Interviewer: The target is UPF0102 protein A2Z10_02540 from Candidatus Azambacteria: MITQKRELGNDGEERAAQYLIAKGYSIVARNWATKFGEIDIIAKKSDGAYVFVEVKTIRSGGFIRPEENITPQKLQRFLRTVEIYLRAERVSDSTPWQIDAITITIDTGGVCDIRHWENINIF

The starting antibody Fv, numbered sequentially along each chain, is: VH: QVQLQQSGAELARPGASVKLSCKASGYIFLLSRNNWVKQRTGQGLEWIGEIVPFLDITYYNEKFKGKATLTADKSSSTAYMQLSSLTSEDSAVYFCTRSNNLLTNNPYRPIYWGQGTLVTVSA VL: QAVVTQESALTTSPGETVTLTCRSSTGAGSTGHKANWVQEKPDHLFTGLIGGTSYRQPGVPARFSGSLIGDKAALTITGAQTEDEAIYFCALAEFPGRVFGGGTKLTVL

In silico complex, binder last:
């Protein structure tokens, strides 16, 4: 039996990727993972800047800022995964990169809202 | 201003171990990339390794694996390097260096150096 | 592991422009090349000058600049001064860390 939460997450990530493509981003990777963590979407802006994206799927009637419910451990694991990606791909220290979040709001009729939070200040 | 204060000179016998410290002030230690560098008298510089405390990641020059162990104490903003199984070839001045690896999109990476710690290994 | 090559010694005069170079044996060209430059003065006094190839560290005099010239990282001193007499090391990024050059002894006469 497929849980509604698992189905919701799969649809939300695909919609986030489509949203980014429509916005002019190129998708470099999805669900890029290490034993320490996972990045939902890795994208590049037209100017070459890397964008590391966390996708959150929300049931209708709620609104959650991306920084809500982030534990220090969760943040550490995400950033550790970003570091591993940058080192493995030998990305120059001079190459800009940022952390984004996308929230996908879904009700019984499907996706009803998409919000993109660019360049989250996590400090 | 950023300041790196290293521990005092060490005199040790062959086969012993020493633990050097490097305390940062005026800087957010959590976001730093902390490096150790060896300089033997009349010789150049050798990179030993790097520890990134927030990310719990440590990198080593292959030459120093088994010789050097890097650790950090986040609460005291102190990086440590232990040198084990000392020989006369370990006699050198050891420097801690630090770069500010900001998690925002600033590619700028200033490099700060400690004053050095002399390690002398003699029978 | 890559070998990083620098001039062993250079001589200049006060007021002159001098360029020190730094090259990796891997031939890493215009991309991925990240150079740091550091100055050593007597009694192991190390001062960081340039990070990320071209970014002058705060407090470093404007006569110091960093760049890429072909497959080499370069440190240029425009209007050298007698106090610039020192040994200059470059460090190039080589996964997982850095590789230092042998250092260039700059004499200012």
């Amino acid at each position: 039996m497929i849980t509604q939460k698992r189905e919701l997450g799969n649809d939300g990530e695909e919609r986030a990727a489509q949203y980014l493509i429509a916005k002019g981003y190129s998708i470099v990777a999805r669900n890029w993972a290490t034993k320490f963590g996972e990045i939902d979407i890795i994208a590049k802006k037209s100017d070459g800047a890397y964008v590391f994206v966390e996708v959150k799927t929300i049931r209708s009637g709620g609104f959650i800022r991306p920084e809500e419910n982030i534990t220090p451990q969760k943040l550490q694991r995400f950033l550790r995964t970003v570091e591993i990606y940058l080192r493995a791909e030998r990305v120059s220290d001079s190459t800009p990169w940022q952390i984004d979040a996308i929230t996908i709001t879904i009700d019984t009729g499907g996706v009803c809202d998409i919000r993109h939070w660019e360049n989250i200040n996590i400090f | 201003q950023v300041q790196l204060q290293q521990s005092g000179a060490e005199l040790a016998r062959p086969g012993a171990s020493v633990k050097l410290s490097c305390k940062a002030s005026g800087y957010i230690f959590l976001l730093s990339r902390n490096n150790w560098v060896k300089q033997r008298t009349g010789q150049g510089l050798e990179w030993i390794g790097e520890i990134v405390p927030f990310l719990d990641i440590t990198y080593y020059n292959e030459k120093f694996k088994g010789k050097a162990t890097l650790t950090a104490d986040k609460s005291s903003s102190t990086a440590y390097m232990q040198l084990s199984s000392l020989t006369s070839e370990d006699s050198a001045v050891y420097f801690c260096t630090r770069s500010n690896n900001l998690l925002t999109n600033n590619p700028y990476r200033p490099i700060y150096w400690g004053q050095g710690t002399l390690v002398t290994v003699s029978a | 592991q890559a070998v990083v090559t620098q001039e062993s010694a250079l001589t200049t005069s006060p007021g002159e422009t001098v360029t020190l170079t730094c090259r990796s044996s891997t031939g890493a060209g215009s991309t991925g090349h990240k150079a740091n430059w550091v100055q050593e003065k007597p009694d192991h006094l190390f001062t960081g000058l340039i990070g990320g190839t071209s970014y002058r560290q705060p407090g470093v005099p404007a006569r110091f600049s960093g760049s890429l010239i072909g497959d080499k990282a370069a440190l240029t001193i425009t209007g050298a001064q007698t106090e610039d007499e020192a040994i200059y090391f470059c460090a190039l990024a080589e996964f997982p860390g850095r590789v230092f050059g042998g250092g260039t002894k700059l004499t200012v006469l």

Designer: None of these binders has been made or assayed, so every structure and binding effect is a prediction.

Interviewer: What happens with glutamate in place of heavy-chain Leu55 and histidine in place of heavy-chain Asp56?

Designer: The variant scores far below the starting design, which remains the current lead. Leu55 lies against target Leu79, Arg80 and Glu83, so glutamate plausibly trades hydrophobic contact for repulsion from Glu83. The variant has no reliable pose, however, and histidine may contribute.

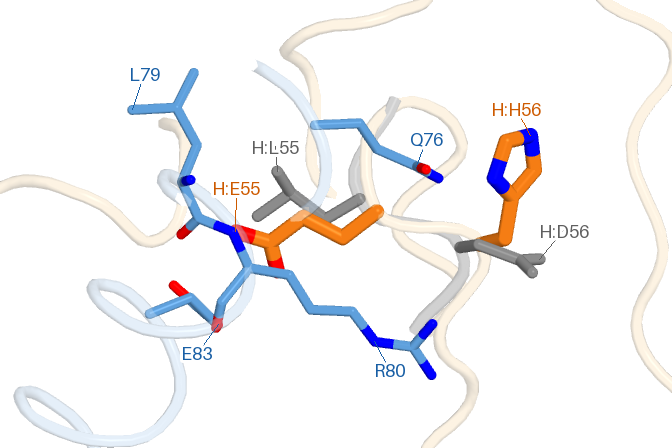
Heavy-chain Glu55 and His56 overlaid on the earlier pose near target Gln76, Leu79, Arg80 and Glu83, with old side chains gray, new ones orange and target residues blue. The close-ups each come from a single predicted structure, whose polar contacts are dashed; the text follows the consensus of the predictions, so the two can differ.

Interviewer: And aspartate in place of light-chain Lys34, with arginine in place of light-chain Ala93?

Designer: The predicted effect is strongly positive, and this becomes the current lead. Lys34 rested against target Ser92, whereas Asp34 hydrogen-bonds to the backbone of target Asp93, despite their like charges. Arg93 adds a salt bridge to that aspartate, where alanine made no steady contact. Either mutation, or both, could explain the gain.

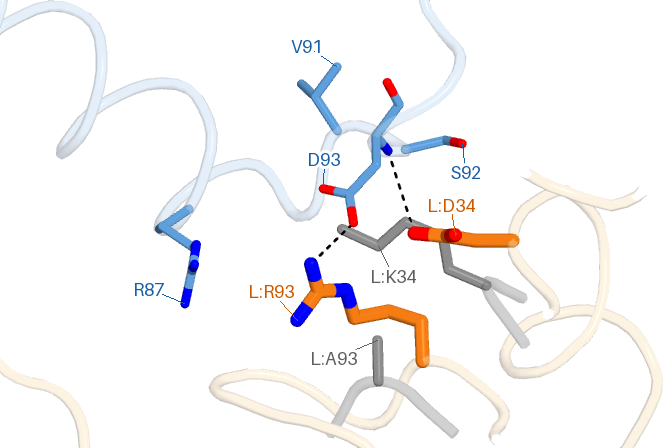
Light-chain Asp34 and Arg93 with target Arg87, Val91, Ser92 and Asp93.

Interviewer: What about valine in place of heavy-chain Leu103 and leucine in place of light-chain Arg93?

Designer: That is expected to hurt. Valine keeps contact with target Leu79 and Phe123 and adds Trp97 and Ile122, but leucine cannot form the salt bridge to target Asp93, probably the costlier change.

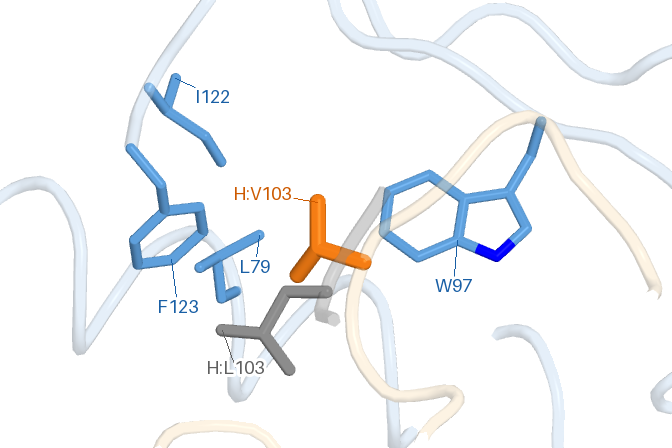
Heavy-chain Val103 with target Leu79, Trp97, Ile122 and Phe123.

Interviewer: In the heavy chain, leucine in place of Ile57 and lysine in place of Asn105?

Designer: The variant scores about level, so neither is kept. Leucine retains contact with target Arg80 and Glu83 and reaches Ile84, while lysine meets target Asn119. Heavy-chain Tyr59 loses its hydrogen bond to target Glu83, perhaps offsetting those additions.

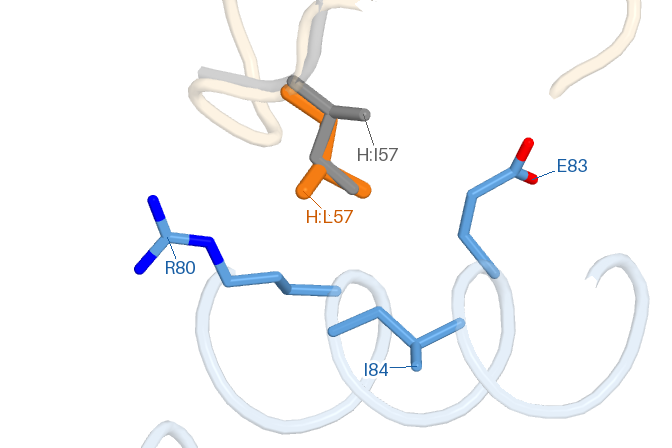
Heavy-chain Leu57 with target Arg80, Glu83 and Ile84.

Interviewer: How about isoleucine in place of heavy-chain Val52, tyrosine in place of heavy-chain Phe54 and serine in place of light-chain Gly32?

Designer: The calculation favors this variant, and all three join the current lead. The larger isoleucine reaches target Glu83, tyrosine keeps target Gln76 and adds Phe123, and serine grazes target Ser92. Fuller packing may be the reason, though no mutation is isolated.

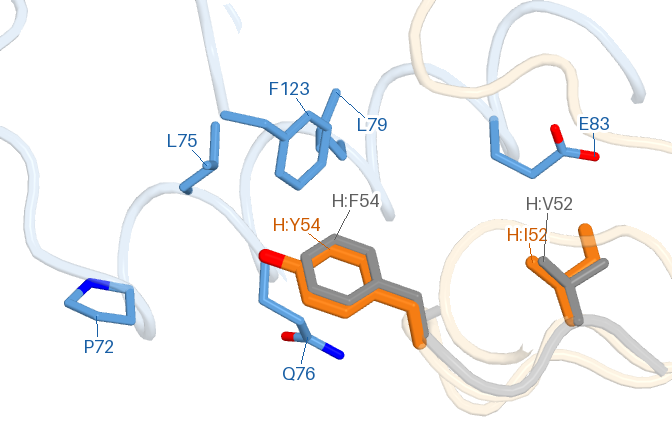
Heavy-chain Tyr54 and Ile52 with target residues including Gln76, Glu83 and Phe123.

Interviewer: In the heavy chain, leucine in place of Ile57, glycine in place of Asn106 and phenylalanine in place of Tyr108?

Designer: The predicted effect is neutral, and the current lead stays. Leucine again gains target Ile84 as heavy-chain Tyr59 loses its hydrogen bond. Glycine only brushes target Asp93, and neither ring at position 108 steadily engages the target.

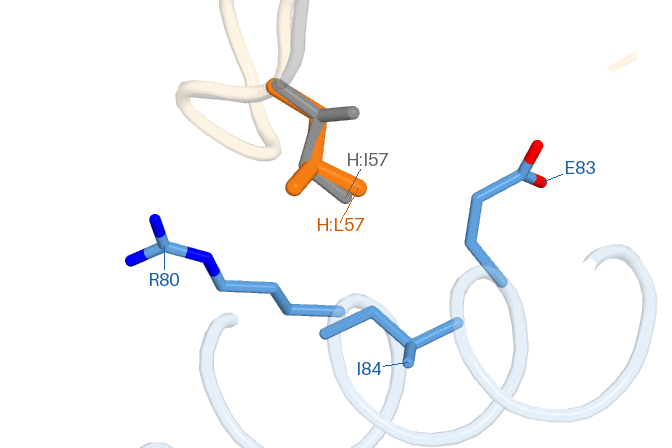
Heavy-chain Leu57 beside target Arg80, Glu83 and Ile84.

Interviewer: And leucine in place of Ile57, isoleucine in place of Leu102 and glycine in place of Asn105, all heavy-chain?

Designer: Little change is expected, and none is carried forward. Leu57 repeats its trade, and position 102 still just skims target Trp97. Glycine exchanges asparagine's hydrogen bond to target Asn119 for a backbone-to-backbone one with Trp97.

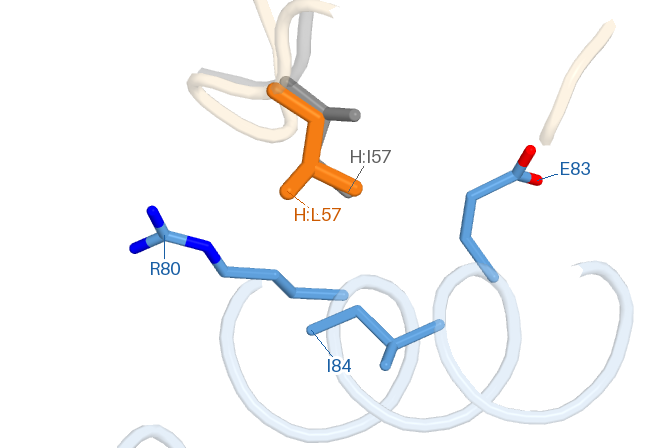
Heavy-chain Leu57 near target Arg80, Glu83 and Ile84.

Interviewer: What of aspartate in place of heavy-chain Leu55, serine in place of light-chain Asp34 and tyrosine in place of light-chain Arg93?

Designer: It is strongly disfavored, with no dependable pose. The mutations remove leucine's hydrophobic side chain, the aspartate that hydrogen-bonds to target Ser92, Asp93 and Ser94, and arginine's salt bridge. That probably weakens the hold on both the target's helix and its adjoining loop.

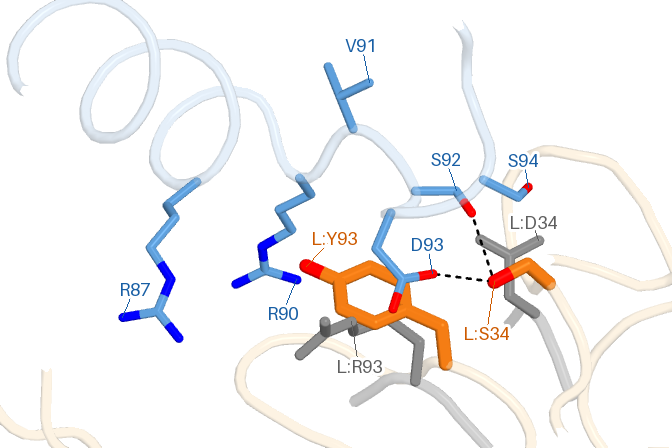
Light-chain Ser34 and Tyr93 with target Arg87 and Arg90 through Ser94.

Interviewer: Histidine in place of heavy-chain Arg33, with leucine in place of heavy-chain Ile57?

Designer: This scores below the current lead. Arginine forms a salt bridge with target Glu83, which the shorter, mostly neutral histidine hardly reaches. Leu57 behaves as it does in the neutral variants, so the lost bridge is the likelier cause.

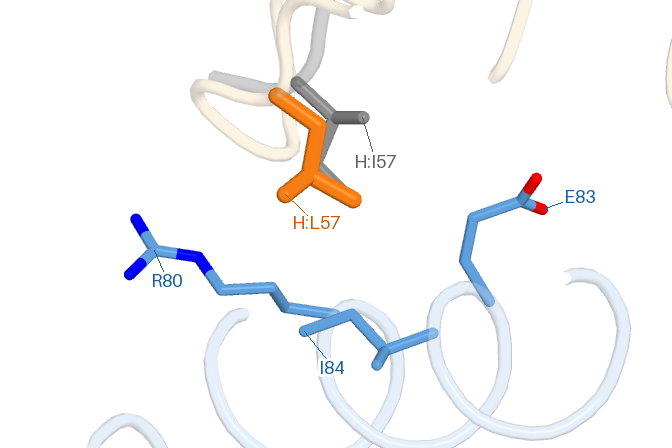
Heavy-chain Leu57 alongside target Arg80, Glu83 and Ile84.

Interviewer: What about glutamine in place of heavy-chain Ile57, leucine in place of light-chain Gly52 and glutamine in place of light-chain Phe95?

Designer: They are expected to hurt badly. Ile57 covers target Arg80 and Glu83, and Phe95 covers target Arg87 and Arg90, roles that polar glutamine may fill poorly. Leucine might crowd the spot where glycine's backbone bonds to target Ser94. The variant's pose is too uncertain to tell.

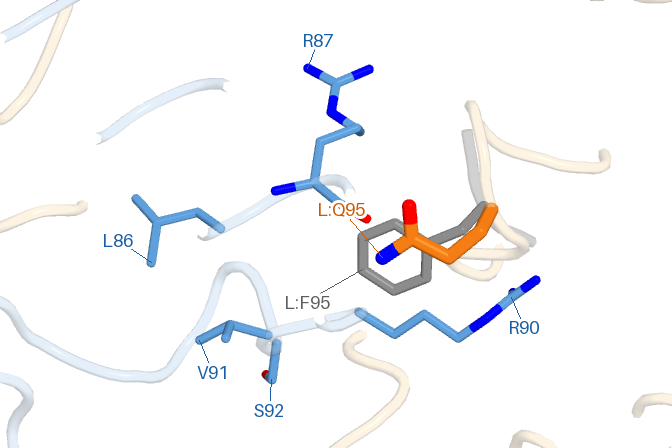
Light-chain Gln95 overlaid on the earlier pose near target Leu86, Arg87 and Arg90.

Interviewer: Phenylalanine in place of heavy-chain Tyr108 and aspartate in place of light-chain Pro96?

Designer: The predicted effect is negative. Proline sits against target Arg87 and hydrogen-bonds to it through the backbone. Aspartate, despite its complementary charge, scarcely meets it, and light-chain Phe95 loses that arginine too. Position 108 still makes no steady contact, which suggests that the loop shape set by proline matters.

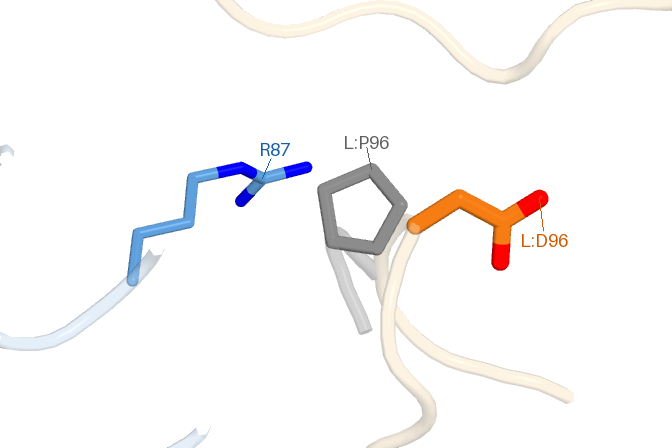
Light-chain Asp96 with target Arg87.

Interviewer: In the heavy chain, tyrosine in place of Ile57, tryptophan in place of Tyr59 and alanine in place of Asn105?

Designer: That scores far below the current lead. Both larger rings reach target Ile84 but give up Glu83, and alanine drops the hydrogen bond to target Asn119. Contacts elsewhere with target Arg80, Arg87 and Arg90 also go, so the bulk may disturb the fit.

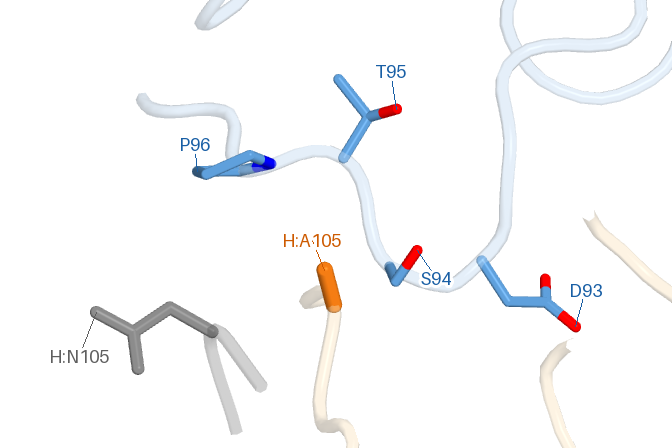
Heavy-chain Ala105 with target Asp93 through Pro96, the old binder overlaid on the new pose.

Interviewer: And asparagine in place of heavy-chain Arg33, leucine in place of light-chain Asp34 and valine in place of light-chain Phe95?

Designer: The calculation heavily disfavors this and cannot place the binder reliably. Likely costs are arginine's bridge to target Glu83, aspartate's hydrogen bonds to the target loop, and the ring's contact with target Arg87 and Arg90.

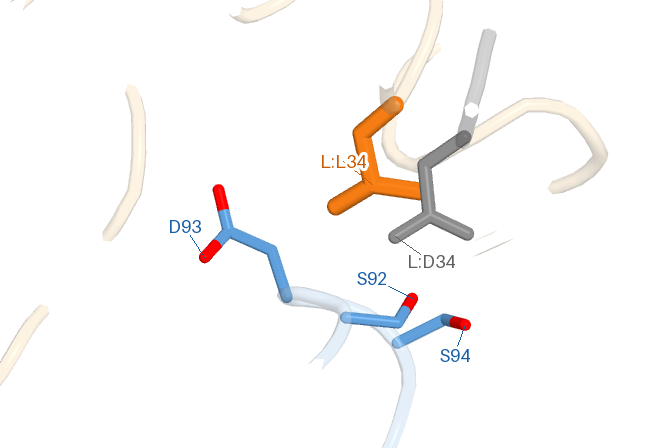
Light-chain Leu34 with target Ser92, Asp93 and Ser94.

Interviewer: How about arginine in place of Leu31, tyrosine in place of Asp56 and histidine in place of Tyr59, all heavy-chain?

Designer: These are expected to hurt. Arginine still touches target Phe123, and Tyr56 adds target Gln76. Histidine hydrogen-bonds to target Arg87 instead of Glu83, while light-chain Pro96 stops resting against Arg87. The contacts reveal no clear cause.

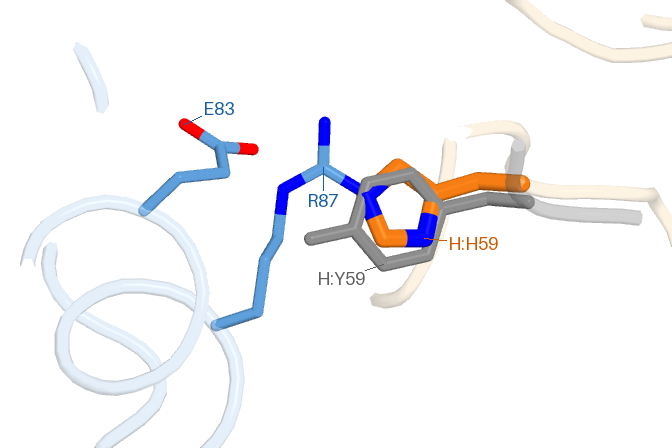
Heavy-chain His59 with target Glu83 and Arg87.

Interviewer: What about glutamate in place of heavy-chain Asp56, tryptophan in place of heavy-chain Thr104 and tyrosine in place of light-chain Asp34?

Designer: The predicted effect is strongly negative. Glutamate keeps the backbone bond to target Arg80, and tryptophan meets target Trp97 more fully than threonine. But the pose shifts, tyrosine loses aspartate's loop contacts, and heavy-chain Leu103 leaves target Phe123. Either bulky ring could be responsible.

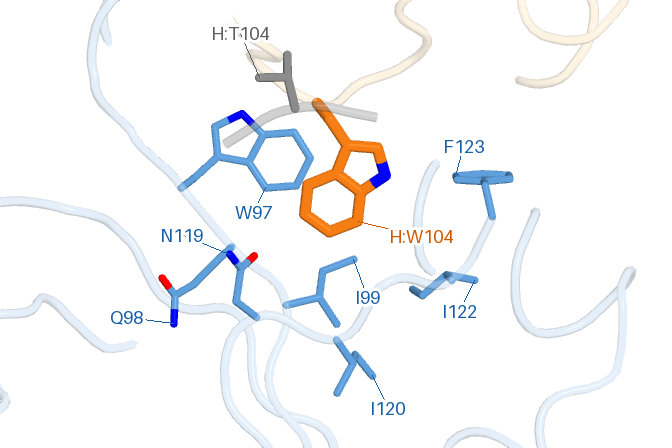
Heavy-chain Trp104 with target residues including Trp97, Asn119 and Phe123.

Interviewer: Which design is best overall?

Designer: The one carrying heavy-chain Ile52 and Tyr54 with light-chain Ser32, Asp34 and Arg93. It scores far above the start, with a confidently predicted interface.

Its sequence is: VH: QVQLQQSGAELARPGASVKLSCKASGYIFLLSRNNWVKQRTGQGLEWIGEIIPYLDITYYNEKFKGKATLTADKSSSTAYMQLSSLTSEDSAVYFCTRSNNLLTNNPYRPIYWGQGTLVTVSA VL: QAVVTQESALTTSPGETVTLTCRSSTGAGSTSHDANWVQEKPDHLFTGLIGGTSYRQPGVPARFSGSLIGDKAALTITGAQTEDEAIYFCALREFPGRVFGGGTKLTVL

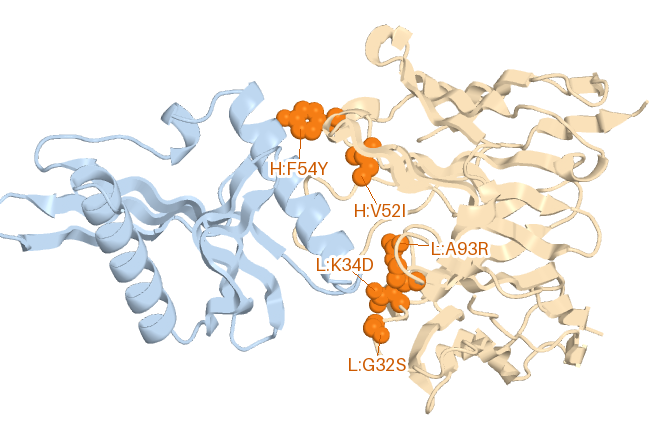
The final complex, with the target pale blue, the binder pale orange and side chains that differ from the start as orange spheres.

Interviewer: What does this target want from a binder?

Designer: Along the target helix, the predictions favor hydrophobic or aromatic side chains at heavy-chain positions 52, 54, 55, 57 and 59, with isoleucine or leucine apparently acceptable at 57. Heavy-chain Arg33 and Glu50 supply opposite charges for target Glu83 and Arg87, and light-chain Phe95 and Pro96 lay their rings against that arginine. At the target loop from Ser92 to Ser94, they favor a small hydrogen-bond acceptor, light-chain Asp34, together with a positive partner for target Asp93, light-chain Arg93.

They disfavor variants with acids at heavy-chain 55 or light-chain 96, larger rings at heavy-chain 57 and 59 together, or replacements for Asp34, Phe95 or the binder's Arg33 and Arg93. Because the mutations come in groups, these preferences at single positions remain inferences.